# Variants of a minibinder against DNA polymerase III subunit chi

The target is DNA polymerase III subunit chi from Pseudomonadota.

Target sequence: MTEVAFHFGAPNKLEYAGRLLRKAVGRGARLVVLGSHELVRRLDSHLWAQSPTEFLAHCVDGDPLASRSPVVLVTALRADWSSDRVLLNLSDAVPDGFDRFDRVIEVVSHDEEDRMAARARWKHYAQQGIAIQKHDLNLKGAA

Starting binder sequence: NNNKKTRIYVFIKEKGGKWYATIILVETEDGVITIKPLGPQLIADTQAEIKFAALEEVLKKMSQ

Predicted starting complex, target first:
């Protein structure tokens, strides 16, 4: 059964996603990140930006190295992407095919529009009897 | 385990119409930090090619 975790209160969605991906990959996880074309482009640029942080190995869907990459950025959940990876949903809708995954992570920023879309997704998962965990980032402090 | 941690850094720059990547390993073992390159500097004609080359080298290292 798919389990869903919501991470609420991210000050910057892309920066938080990057930190989450680094932590998950460091623990041995492999992930698929779903978002719009523009969000995928921005996240790819963010992850390649020169910074004092270590490199996070990743690529965009369609890359010959995708099956080997610990992180793949996608605009749709094709059948190739399934339970061997954690799904990180950065889109505003419940992903078609989310139930092929054992674990889904939702990230919600401070933006009211994003919060409203997230509440709709939460309601959808709850109505399907899916186990939902909540992580309030404001209560955990800046980490 | 042992107390060994390896972090990988990738630096990409464009100069003179060519793209370069330098990959640095930072290894910490028992409180001792070692900083060394992962292979020679990579060179390519386009940003896409240098990113592909860098990613391939990193994935190769991660599989060891």

All structures, and each swap's effect on binding, are computed rather than measured.

## 1. V58A

V58, in the binder's helix, rests against target F55. The sequence containing V58A is predicted to bind far more loosely than the starting design, which remains the parent. No reliable binding mode emerges, perhaps because alanine is too short to cover the aromatic ring.

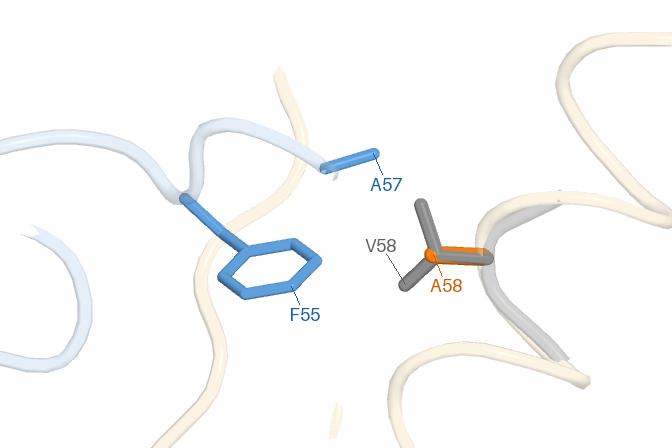
V58A near target F55 and A57, with the old side chain gray, the new one orange and target residues blue. In every panel, a dashed line is a polar contact in that particular model; the text goes by what most predictions agree on, which may be fewer bonds.

## 2. M62L

The binder's helical M62 grazes target A57 and P70. M62L renders the binder about as potent as the parent in predicted binding, and is not retained. Leucine brushes only A57, suggesting that the marginal P70 contact contributes little.

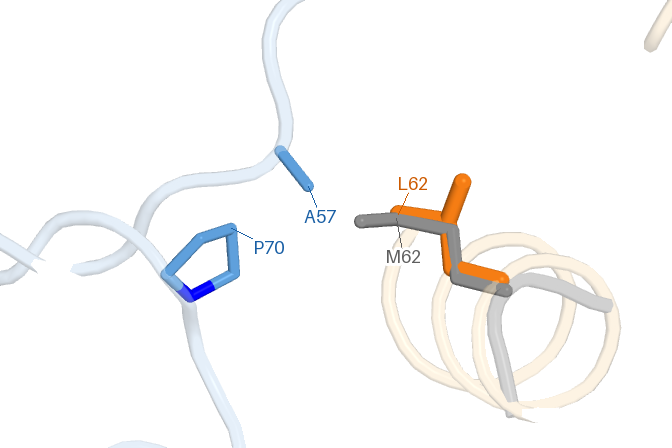
M62L beside target A57 and P70.

## 3. R7M+T28E

R7, on the binder's first strand, lies against target E54, while second-strand T28 has no stable target contact. It would seem that R7M+T28E leaves predicted affinity about where it was, so the parent stands. Methionine still meets E54, and binder F11 picks up target Q50. A positive charge at position 7 appears dispensable here.

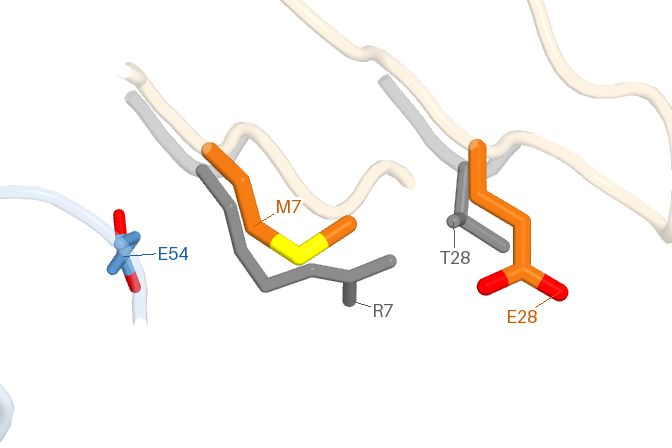
R7M+T28E with target E54.

## 4. I8G+V10I

On the binder's first strand, I8 forms a backbone-to-backbone hydrogen bond with target F55, which V10 also touches. Here is what I8G+V10I does: it sharply lowers predicted affinity, and the parent stays. The variant cannot be placed reliably. Glycine may loosen the strand, or isoleucine may crowd F55.

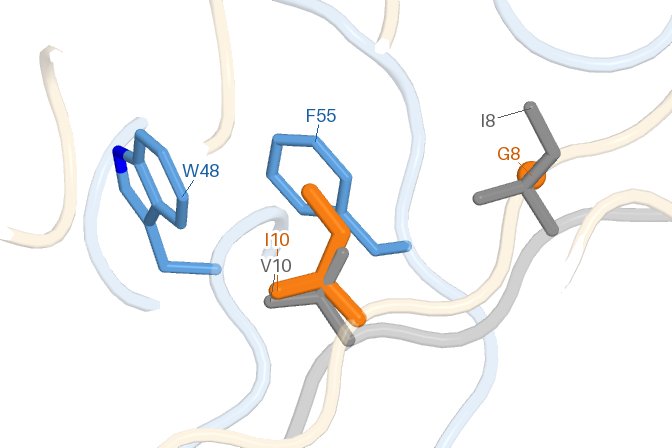
I8G+V10I near target W48 and F55.

## 5. Y9F+I12K

Along the same strand, Y9 contacts target P52, T53 and E54, and I12 contacts target W48. The computed effect of Y9F+I12K on binding is roughly neutral, and neither swap is kept. Phenylalanine loses P52, whereas lysine stays against W48 and hydrogen-bonds to its backbone. Binder A54 also reaches W48, so gains may offset the loss.

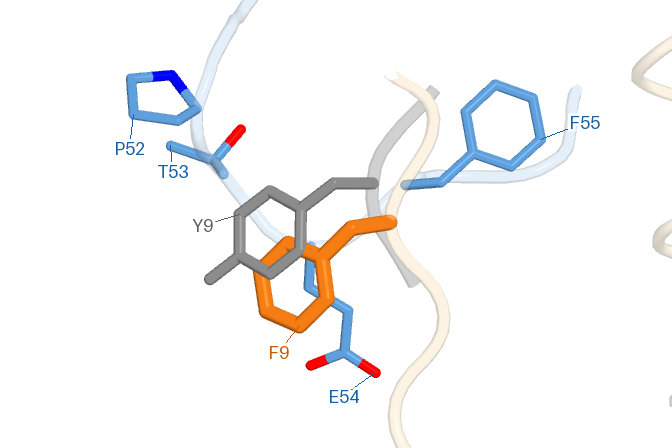
Y9F with target P52, T53, E54 and F55.

## 6. I12T+L55N

Binder I12 touches target W48, and the helical L55 nestles among target F55, A57, H58, C59 and L65. The sequence containing I12T+L55N is expected to bind much more loosely and is set aside. Its bound arrangement is uncertain. Burying a polar amide in a largely nonpolar site is plausibly costly, though threonine may contribute.

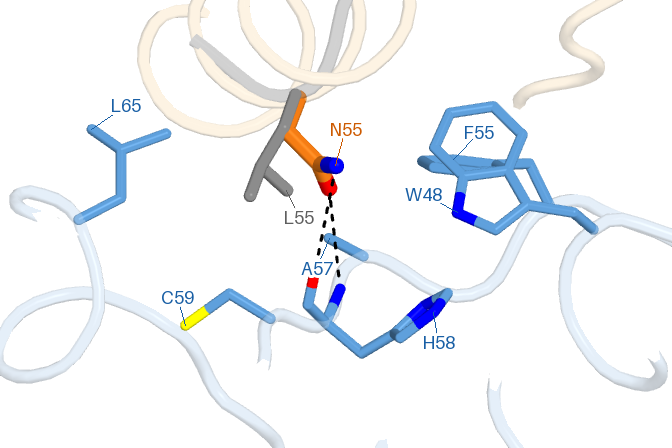
L55N among target W48, F55, A57, H58, C59 and L65.

## 7. L59F

L59, on the binder's helix, fits against target L65, R68 and S69. L59F renders the binder less potent in modelled binding, leaving the parent in place. No dependable complex is obtained, but a rigid ring may fit this space less well than leucine.

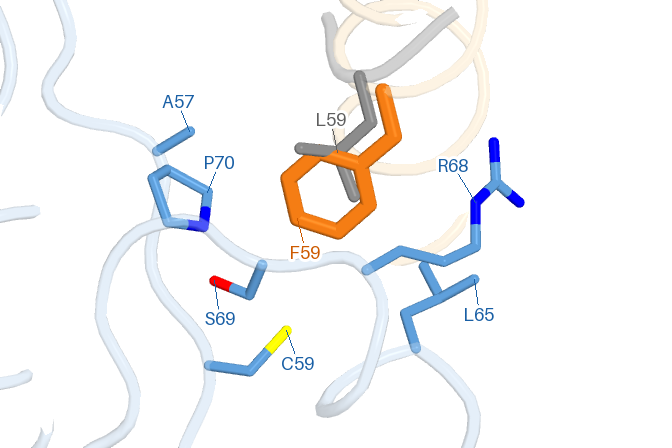
L59F near target L65, R68, S69 and P70.

## 8. S63E

S63, near the end of the binder's helix, makes no lasting target contact. It would seem that S63E leaves predicted affinity higher, and this variant becomes the parent. Glutamate forms a salt bridge with target R68, while binder L55 loses target H58. The added reach and negative charge likely account for the gain.

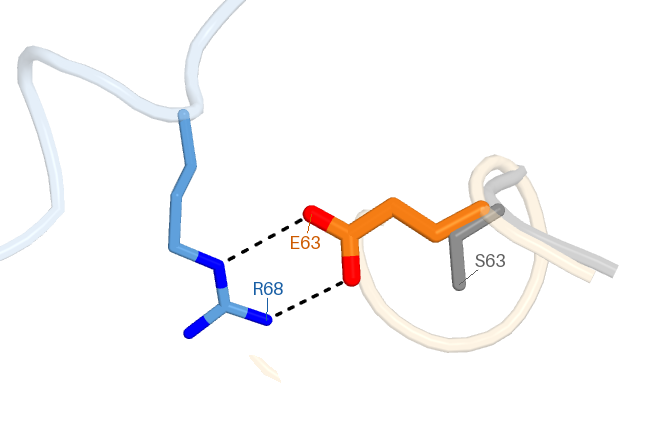
S63E beside target R68.

## 9. F52W+E63D

In the binder's helix, F52 covers target D63, P64 and L65, and E63 pairs with target R68. For F52W+E63D, the prediction is a large drop in affinity, so the parent is retained. Aspartate preserves the salt bridge and binder K51 gains one with target D44, but tryptophan only skims target D63 and L65, and binder L55 loses target F55. Lost packing probably outweighs the added charge pair, although neither swap is tested alone.

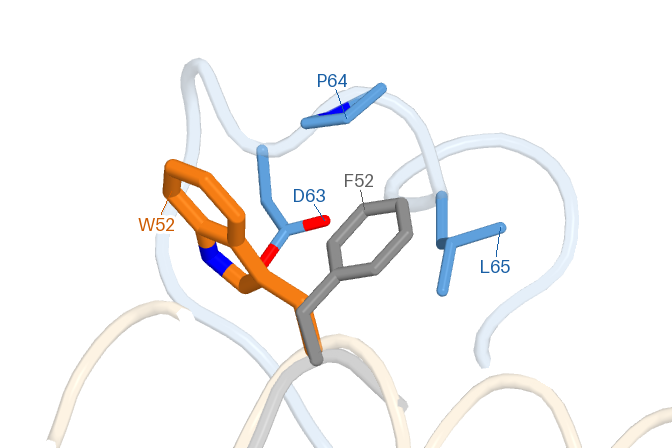
F52W with target D63, P64 and L65.

## 10. I12L+K51I

Binder I12 and K51 meet target W48 from the strand and helix, respectively. When I12L+K51I is evaluated for binding, the computed call is strongly unfavorable, and the pair is dropped. With no trustworthy placement, contacts cannot explain the result. Nonpolar character alone seems insufficient around W48.

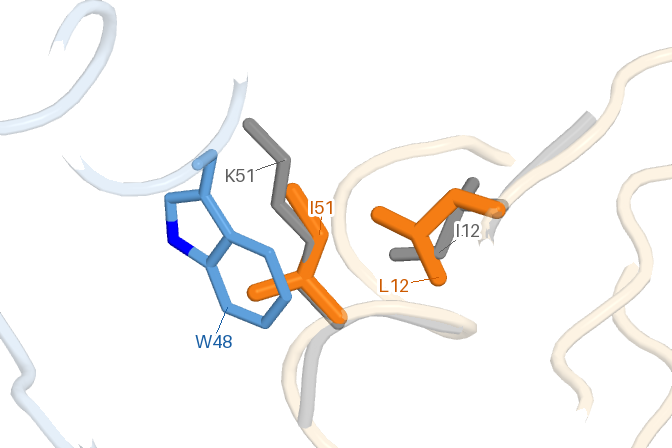
I12L+K51I near target W48, with the variant laid onto the parent's pose.

## 11. K51R+K60N

On the binder's helix, K51 leans on target W48 and K60 lightly touches target R68. The sequence containing K51R+K60N is predicted to bind more tightly and becomes the parent, carrying S63E with it. Arginine maintains the W48 contact, and asparagine hydrogen-bonds to R68. Either could help: arginine suits aromatic surfaces, and asparagine replaces a positive charge near R68 with a hydrogen-bond acceptor.

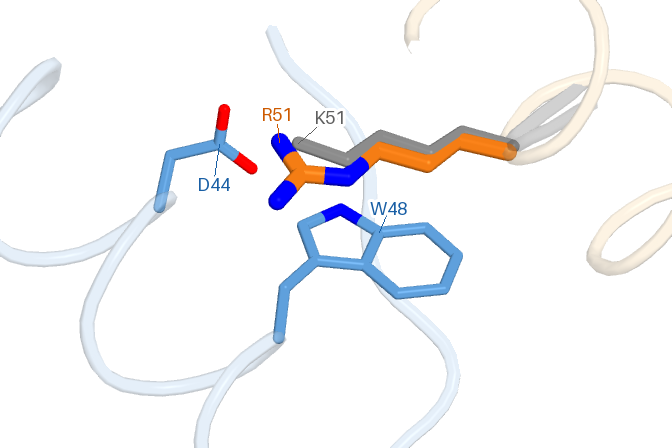
K51R near target D44 and W48.

## 12. L55I+N60W

Binder L55 contacts target F55, A57, C59 and L65, while N60 hydrogen-bonds to target R68. L55I+N60W renders the binder far less potent in predicted binding and is discarded. Isoleucine touches target W48 and L65 but loses leucine's other partners, and tryptophan merely grazes R68. Both the altered branching and the missing hydrogen bond may matter.

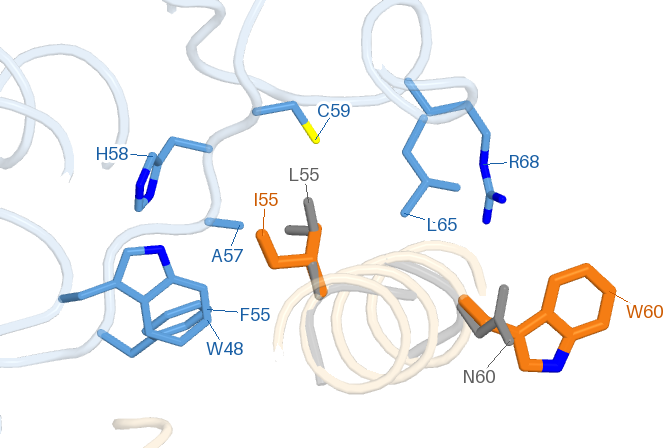
L55I+N60W with target W48, F55, A57, C59, L65 and R68.

## 13. Y9K+R51F

Binder Y9 lies along target P52, T53 and E54, and binder R51 against target W48. It would seem that Y9K+R51F leaves computed affinity much lower, so the parent is unchanged. No convincing bound structure results. Losing the flexible cation beside W48 is a possible cause, but this pair cannot separate the swaps.

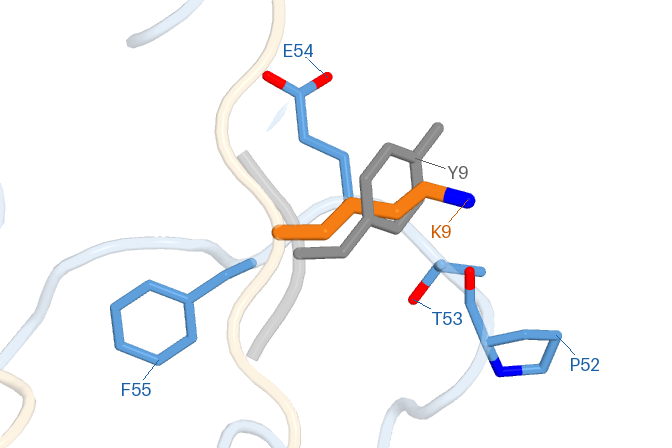
Y9K near target P52, T53, E54 and F55, with the variant laid onto the parent's pose.

## 14. Y9K+E57R

Binder Y9 again starts against target P52, T53 and E54, while the helical E57 has no persistent target partner. Here is what Y9K+E57R does: it raises predicted affinity, and both swaps enter the parent. Lysine keeps only P52, and R57 makes no steady contact. However, binder I8 now packs against target F55, and the binder's V10 backbone hydrogen-bonds to target S51.

The strand may be seating better, though an indirect effect of E57R cannot be excluded. Tolerance of Y9K here points to R51F as the likelier liability in the preceding variant.

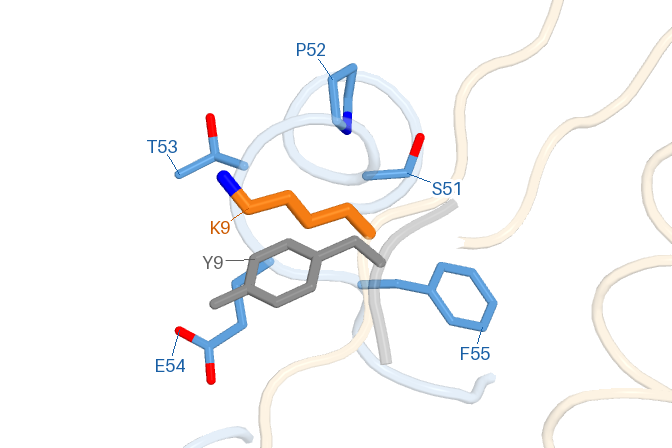
Y9K with target S51, P52, T53, E54 and F55.

## 15. K9Q+E63F

Binder K9 touches target P52, and binder E63 forms the salt bridge with target R68. Evaluated for binding, K9Q+E63F is predicted to be about neutral and is not adopted. Glutamine keeps P52 and hydrogen-bonds to its backbone, while phenylalanine trades the salt bridge for target V25 and P70. Binder R7 gains a hydrogen bond to the target's T53 backbone, and binder L55 loses target F55. These exchanges may roughly cancel.

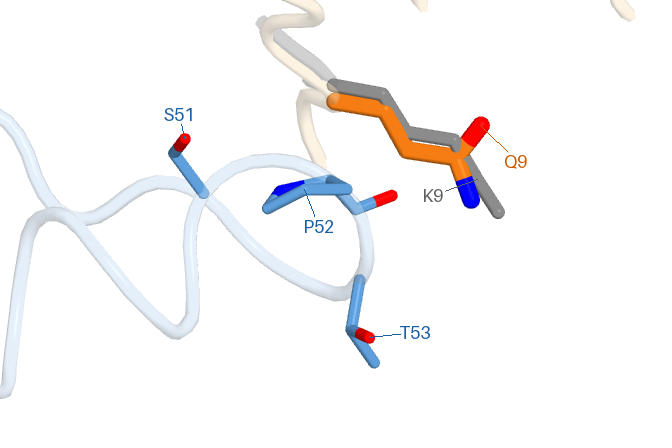
K9Q beside target S51, P52 and T53.

## 16. R7N+L59W

Binder R7 rests on target E54, and binder L59 on target L65, R68 and S69. The sequence containing R7N+L59W is predicted to bind far more loosely, and the parent stands. The variant's position on the target is unresolved. Together with L59F, this suggests little room for aromatics at position 59, although R7N may add to the loss.

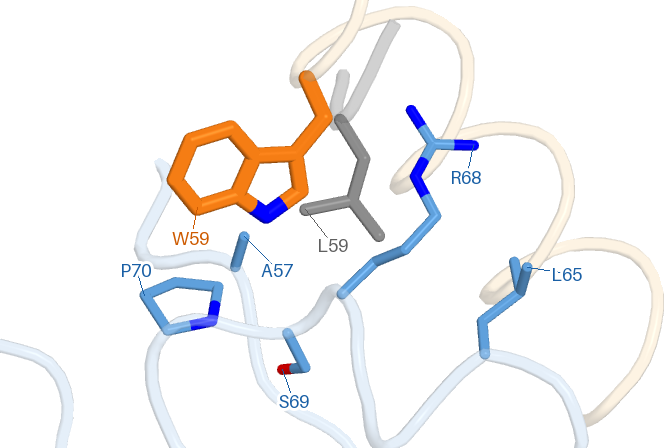
L59W among target A57, L65, R68, S69 and P70.

## The resulting design and the target's preferences

The best design is variant 14, which carries Y9K+K51R+E57R+K60N+S63E and is predicted to bind far better than the start.

Final binder sequence: NNNKKTRIKVFIKEKGGKWYATIILVETEDGVITIKPLGPQLIADTQAEIRFAALERVLNKMEQ

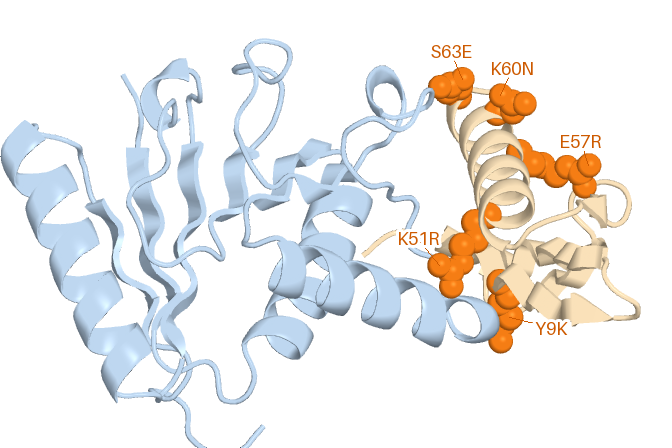
The final complex, with the target pale blue, the binder pale orange and side chains that differ from the start as orange spheres.

The predictions favor a binder strand whose backbone pairs with target F55 and S51 through I8 and V10, with both residues also packing against F55. Binder positions 7, 9 and 12 accept some variation. On the helix, they favor closely fitted nonpolar side chains: F52 against target P64 and L65, L55 and V58 against target F55, and L59 against target L65, R68 and S69.

Around this core, they favor a long cation at binder position 51 beside target W48, and a hydrogen-bond acceptor at 60 and glutamate at 63 facing target R68, although phenylalanine at 63 may offer an alternative. They disfavor alanine at binder position 58 and aromatics at 59. On the weaker evidence of paired swaps, they also argue against glycine at 8, isoleucine or phenylalanine at 51, tryptophan at 52 or 60, and polar or β-branched residues at 55.